Mutations in a nanobody modelled against a clostridial anti-sigma factor antagonist

The starting design is a 120-residue nanobody (VHH) that sits against a largely helical surface of its target, an anti-sigma factor antagonist from a Clostridia bacterium. Every structure and outcome here comes from computational prediction, and none from experiment. Residues are numbered sequentially along each chain, not by an antibody scheme.

Target: MIRIEHRQDRLVVFLEGELTFYNSSEIKEQIKREITGNEEQLILEFSGLTMIDSSGVGIIISLLKKMNGKDLVVVAPPPKIARVLEITRINQIVPIVGTLDEAYQK

Starting design: DVQLVESGGGLVQAGGSLGLSCAASGTVFRDDPMGWYRQAPGKQREMVATSLDERNHRYADSAKGRFTISRDNAKNTVYLQMNSLKPEDTAVYYCNYMSFSEGGPPQDYWGQGTQVTVSS

Backbone model:
Amino acid sequence: MIRIEHRQDRLVVFLEGELTFYNSSEIKEQIKREITGNEEQLILEFSGLTMIDSSGVGIIISLLKKMNGKDLVVVAPPPKIARVLEITRINQIVPIVGTLDEAYQK
Amino acid sequence: DVQLVESGGGLVQAGGSLGLSCAASGTVFRDDPMGWYRQAPGKQREMVATSLDERNHRYADSAKGRFTISRDNAKNTVYLQMNSLKPEDTAVYYCNYMSFSEGGPPQDYWGQGTQVTVSS
């Protein structure tokens, strides 16, 4: 399940449940449809995420490419999710912060 | 299977420039990240620059403004142009390819490394 909010020049995506092989393409396309090119930041809010696999991690890369040099930030991944992002080295490519306020200050 | 071969390392004076290249052979997808990491003695390996595709690149703060990554998908080759080199850039530079496939675990491939030494 996802919830997408337009907040001025930001797109904020709240993810809940799983982001895996079974749903990642649909979730990716839902987010991409909301990217108009006027956004300066995409925020992926992960606090409700319970599971991520390699297909889910691949979505982060695809969305980063869609942002075309503009900012993408991951917010509040639970420890298990944060570990997957570390193992895949996404944490070296994409900023990971603890709160929405921290993402806004980017 | 993927094999990565780096070239272009060497000794250079501070303020100088050096270009690295990395040719990949085997099954390489244009949409998978390729990039450069470095490891100085006694330090952890760190990202320097990553090419997500021919147009989308990320840089470590230490590299911004001095280093430029580029990618030629027709040749499965990634390049790193390093300018304004400093002694602290001295490290072994490694090429990386990470394969993301739907439903499968990511696979991580590294080159043998090429030494870059910047003298004062």

The binder's CDR1 and CDR2 cover target I61, L64, K65 and I93, while CDR3 reaches target S54 and V57. Target R89 lies among binder Y37, N96, D108 and W110, and framework residue M47 meets target Q92. Each step mutates the incumbent, the best design so far, and is compared with it.

Step 1 makes L52Y in CDR2, and the variant is predicted to bind far more weakly. The leucine rests against target I61, L64 and K65, and its backbone hydrogen-bonds to K65. With tyrosine, the complex cannot be placed reliably, so there are no new contacts to read. A plausible inference is that this site fits a compact aliphatic side chain and lacks room for a long, rigid ring. L52 stays.

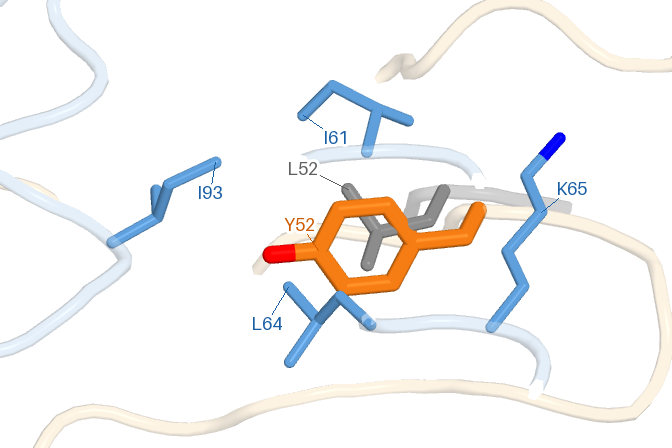
L52Y is shown with the old side chain in gray, the new one in orange, and target I61, L64, K65 and I93 in blue. In every panel, a dashed line is a polar contact in that particular model; the discussion ignores those that don't recur across predictions.

In step 2, G103L in CDR3 leaves predicted binding about the same. The glycine only grazes target S54, whereas leucine reaches the ring of target F21. The added hydrophobic contact brings no evident benefit, and the mutation is not kept.

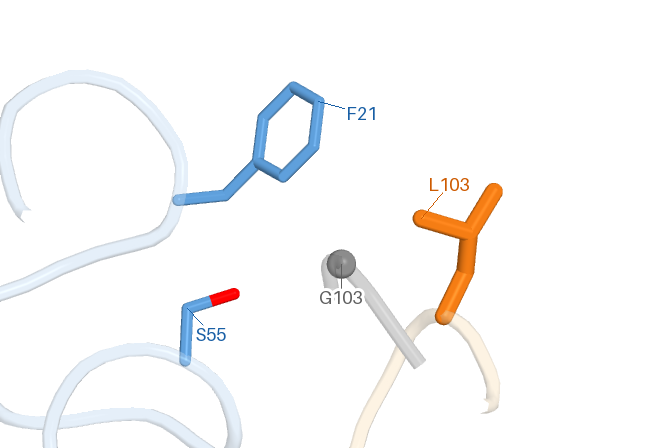
G103L is shown with target F21 and S55.

Step 3 tests the neighboring E102H, which is expected neither to help nor to hurt. The glutamate has no consistent partner in this design, and histidine merely brushes target S54. With so little contact either way, the charge here probably matters little. The incumbent stands.

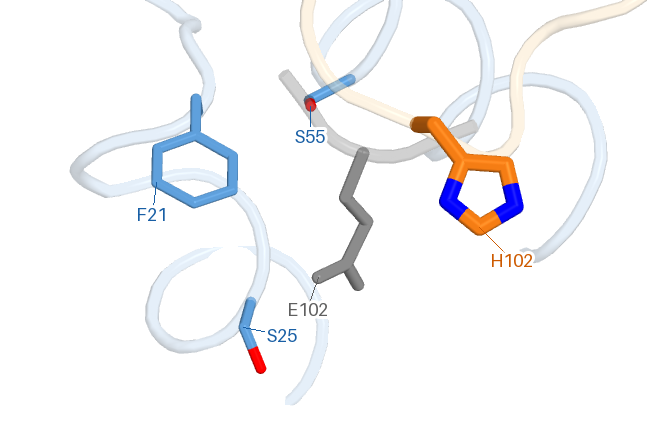
E102H is shown with target F21, S25 and S55.

R58Y, in CDR2, is step 4 and is predicted to boost binding. The arginine lies against target L64 and I93. Tyrosine keeps the I93 contact, while binder M47 loses its backbone hydrogen bond to target Q92. The gain therefore does not come from additional contacts, though an uncharged aromatic ring may suit this hydrophobic patch better than a charged side chain does. Y58 is carried forward.

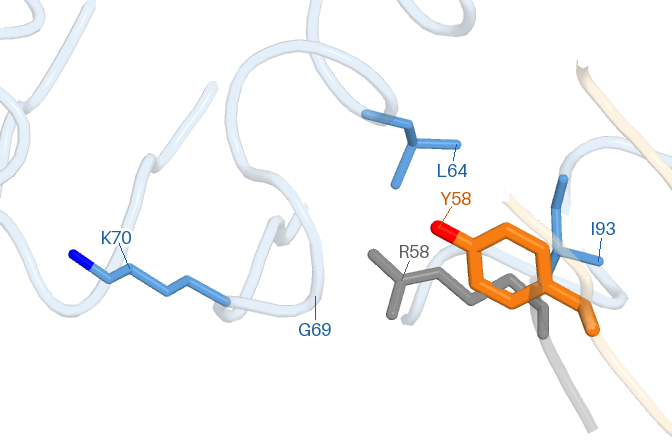
R58Y is shown with target L64, G69, K70 and I93.

Step 5 introduces G103Y, with essentially no change in predicted binding. Where glycine skims target S54 and S55, tyrosine leans against target F21. As with leucine, reaching that ring from this position appears to earn little, so glycine remains.

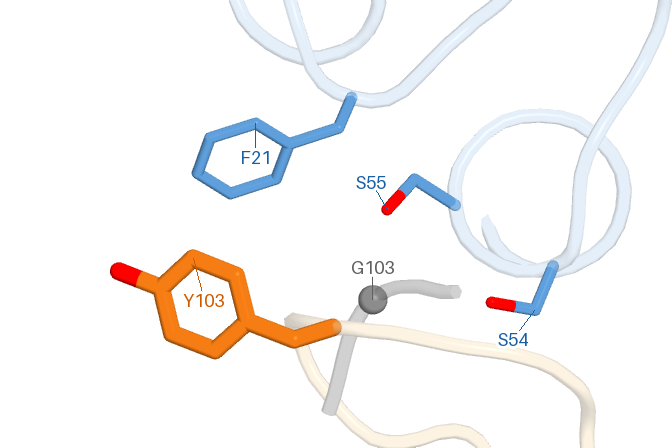
G103Y is shown with target F21, S54 and S55.

With G104N in CDR3, step 6 yields a design predicted to bind more tightly. Glycine offers just a backbone hydrogen bond to target S54. Asparagine nestles against target D53 and S54 and hydrogen-bonds to both the backbone and the side chain of the serine. Binder G103 also gains a backbone hydrogen bond to S54. A short amide, able to donate and accept hydrogen bonds, seems well matched to this polar spot. The variant becomes the incumbent.

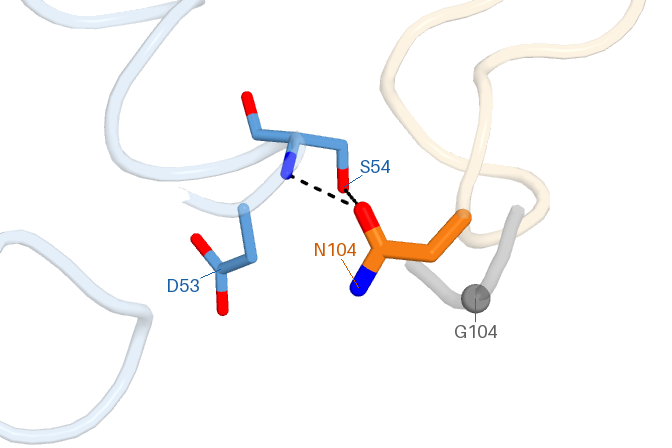
G104N is shown with target D53 and S54, the old binder laid onto the new pose.

Step 7 changes the same position again, and N104R is expected to hurt. The asparagine's contacts with target D53 and S54 give way to a lone backbone hydrogen bond to S54. Binder G103 loses its own bond to that serine, although binder E102 now meets target F21. Arginine forms no salt bridge with target D53 and is probably too long to reproduce the close amide interactions. N104 is retained.

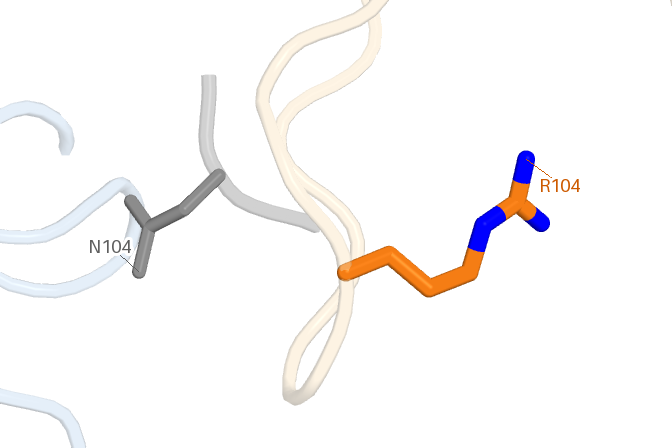
N104R is shown with the old binder laid onto the new pose and no target residue near enough to draw.

Step 8 combines R55H, N56E, N96E and F100I, which together are predicted to diminish binding greatly. In the incumbent's CDR2, R55 grazes target N68 and N56 rests on target K65. In CDR3, N96 hydrogen-bonds to target R89, and F100 spreads across target S54, V57, I61 and T88. The variant has no trustworthy modelled pose. Shrinking the phenylalanine could leave a gap, and a glutamate at 96 could repel binder D108, which already pairs with R89, but no single mutation can be blamed. All four are discarded.

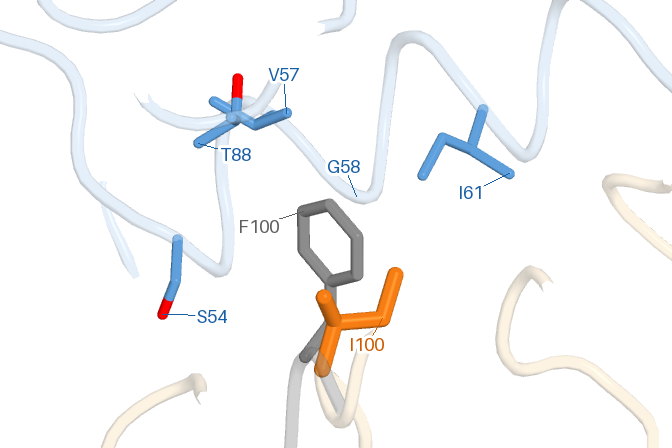
F100I is shown with target S54, V57, G58, I61 and T88, the variant laid onto the earlier design's pose.

In step 9, the G103P variant is predicted to bind more weakly. The glycine's backbone hydrogen bond to target S54 disappears, and proline finds no lasting partner. Binder N104 gains a bond from its backbone to S54 but loses its packing and a side-chain hydrogen bond there, and binder Y58 parts from target L64. Proline lacks a backbone NH and restricts the loop, which may disturb the arrangement around S54 in this design. The incumbent is unchanged.

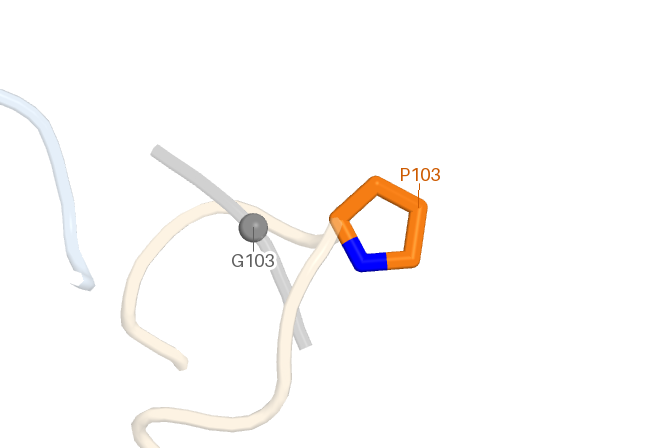
G103P is shown with the old binder laid onto the new pose and no target residue within drawing range.

Step 10 groups R55N, N56T, M98Q and N104R, and the set is expected to hurt binding. Position 55 loses its faint contact with target N68, and position 56 goes from resting on target K65 to only brushing L64 and K65. In CDR3, methionine's packing against target T88 becomes a glutamine hydrogen bond to the T88 backbone. R104 again keeps only a backbone bond to target S54, while binder G103 loses its bond to S54 and Y58 its contact with L64. Since N104R is unfavorable alone, it is a likely contributor, but the other effects cannot be separated. None is adopted.

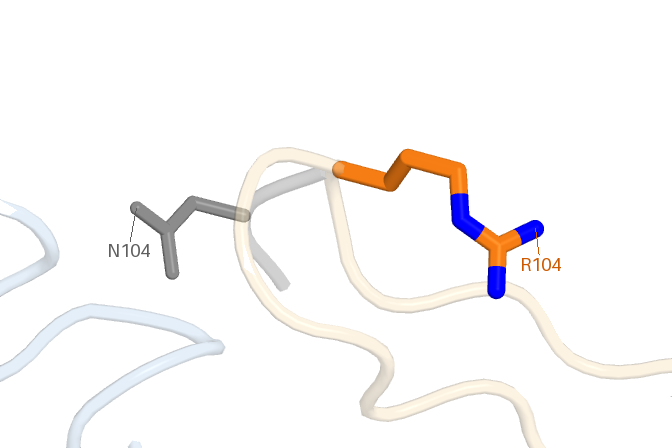
N104R is shown with the old binder laid onto the new pose and no target residue close enough to appear.

Step 11 brings together F29S, M98Q, G103P and P106Y, and the result is predicted to bind more tightly. Position 29, in CDR1, has no regular contact as either residue. Q98 again trades packing on target T88 for a hydrogen bond to its backbone. At 106, proline touches target S54 and T88, whereas tyrosine lies against T88 alone. P103 gives up the glycine's bond to S54, binder N104 loses its packing there and its bond to the S54 backbone, and binder Y58 leaves target L64.

The pattern suggests that CDR3 now relies less on S54 and more on T88, with an amide for the threonine's backbone and a broad ring beside it. No mutation can take individual credit, however. G103P is unfavorable alone, so its cost is either outweighed or altered by the others. All four enter the incumbent.

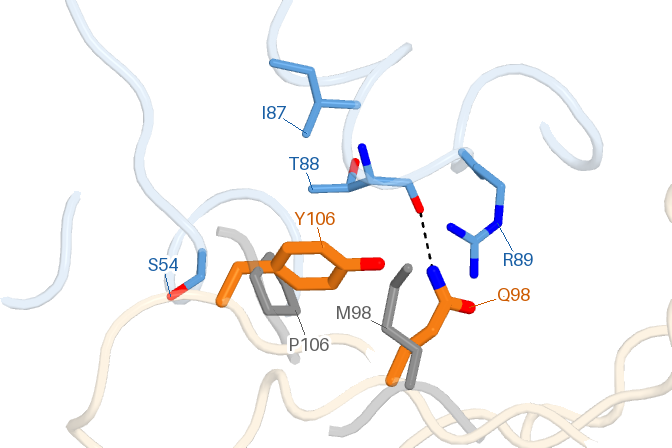
P106Y and M98Q are shown with target S54, I87, T88 and R89.

R30S in CDR1, step 12, makes no appreciable difference to predicted binding. The arginine only just reaches target K65, and serine makes no sustained contact. Binder N56 also slips off K65. Both contacts appear peripheral, and the mutation is set aside.

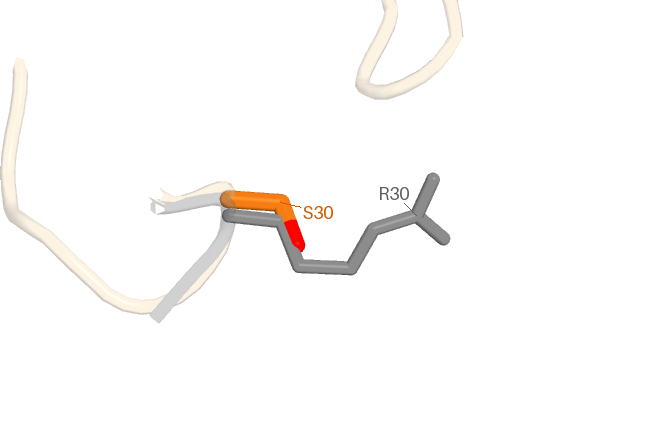
R30S is shown with no target residue near enough to be included.

Step 13 makes P33V, also in CDR1, which is expected to help. Both residues sit against target I61. Elsewhere, binder T50 gains contact with target I93 and binder E102 with target F21. Binder L52 loses its contact with I93 and its backbone bond to target K65, and N56 leaves K65. Valine preserves a small hydrophobic surface while freeing the backbone from proline's ring, which may let the binder settle differently, though these mixed changes do not clearly explain the gain. V33 is kept.

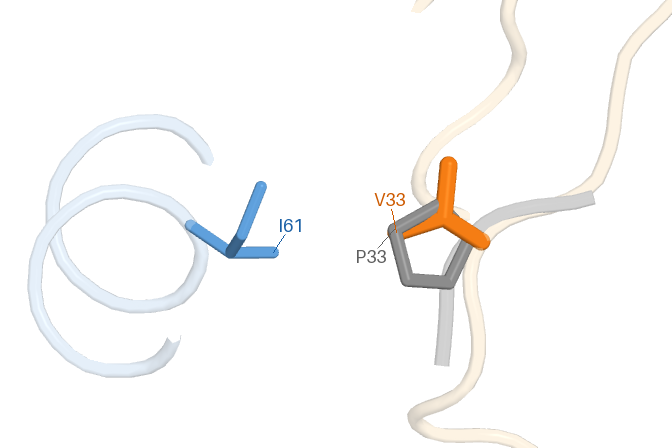
P33V is shown with target I61.

In step 14, N96W is predicted to diminish binding. Asparagine hydrogen-bonds to target R89, whereas tryptophan only lies against it. Binder Y37 loses its hydrogen bond to R89 as well, Q98 loses its bond to the target T88 backbone, and F100 pulls away from target G58. Although aromatic rings often stack well with arginine, the bulky indole probably crowds an existing polar network. N96 stays.

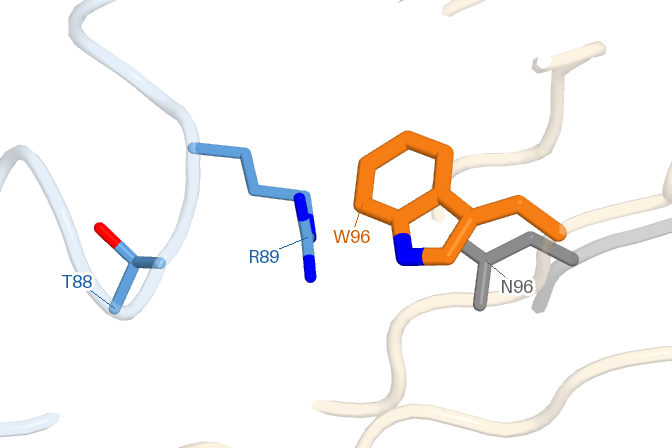
N96W is shown with target T88 and R89.

Step 15 tries T50V in CDR2, and predicted binding holds roughly level. Threonine sits against target I93, while the similarly shaped valine touches it only lightly. Replacing a hydroxyl with a methyl group brings no closer fit, and the incumbent keeps T50.

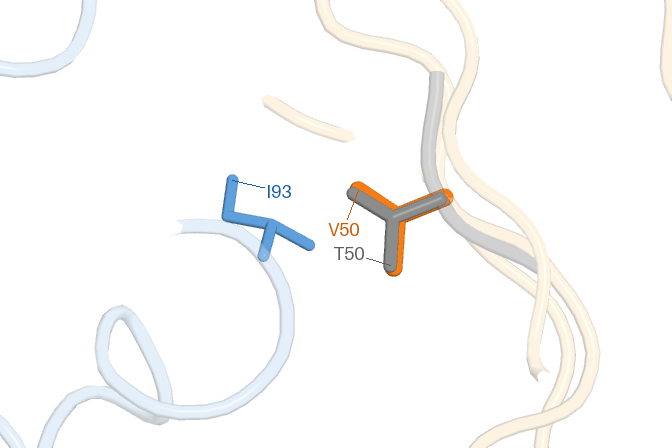
T50V is shown with target I93.

For step 16, E102Q is expected to have little effect on binding. The glutamate now contacts target F21 and S55 and hydrogen-bonds to target S24. Glutamine keeps the F21 contact and hydrogen-bonds to S55 instead. One polar interaction replaces another, again suggesting that the charge is dispensable. The mutation is not carried forward.

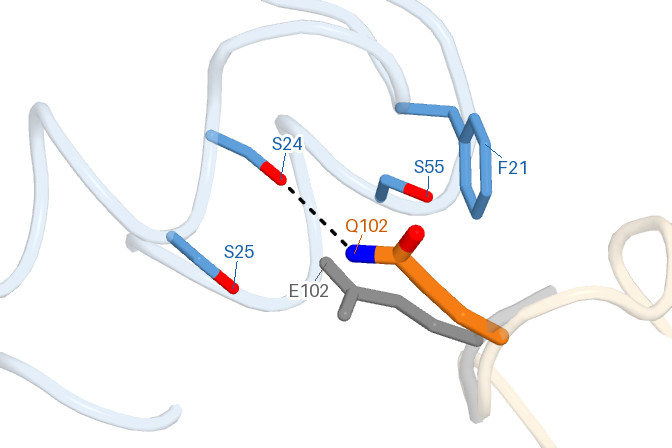
E102Q is shown with target F21, S24, S25 and S55.

The best design overall is the one from step 13, carrying F29S, P33V, R58Y, M98Q, G103P, G104N and P106Y. It is predicted to bind far more tightly than the start, and its interface is modelled with confidence.

Final design: DVQLVESGGGLVQAGGSLGLSCAASGTVSRDDVMGWYRQAPGKQREMVATSLDERNHYYADSAKGRFTISRDNAKNTVYLQMNSLKPEDTAVYYCNYQSFSEPNPYQDYWGQGTQVTVSS

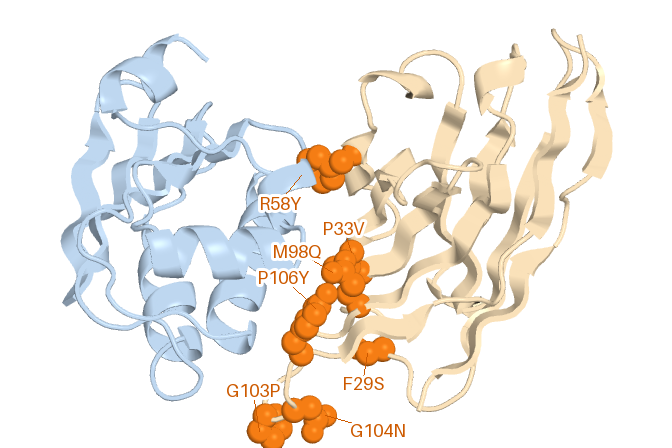
The whole final complex is shown with the target in pale blue, the binder in pale orange, and side chains that differ from the start as orange spheres.

The predictions favor a binder that covers the target's hydrophobic helical surface with well-fitted, uncharged side chains: compact V33 and L52 at target I61, with L52 also reaching L64 and K65, aromatic Y58 beside T50 at target I93, and F100 across target V57, G58, I61 and T88. Charged partners meet the target's basic residues, binder D31 at K65 and D108 at R89. That arginine also takes hydrogen bonds from binder Y37 and N96 and packs against W110. Target T88 is served by the amide of Q98 and the ring of Y106, a pairing supported only as part of a group. At binder position 104, asparagine is favored over glycine or arginine, although its S54 contacts do not persist in the final model.

The predictions disfavor large rings at binder positions 52 and 96, arginine at 104, and proline at 103 without the accompanying mutations. They show little to gain from the substitutions tried at 30, 50 and 102, or from reaching target F21 with a large side chain at 103.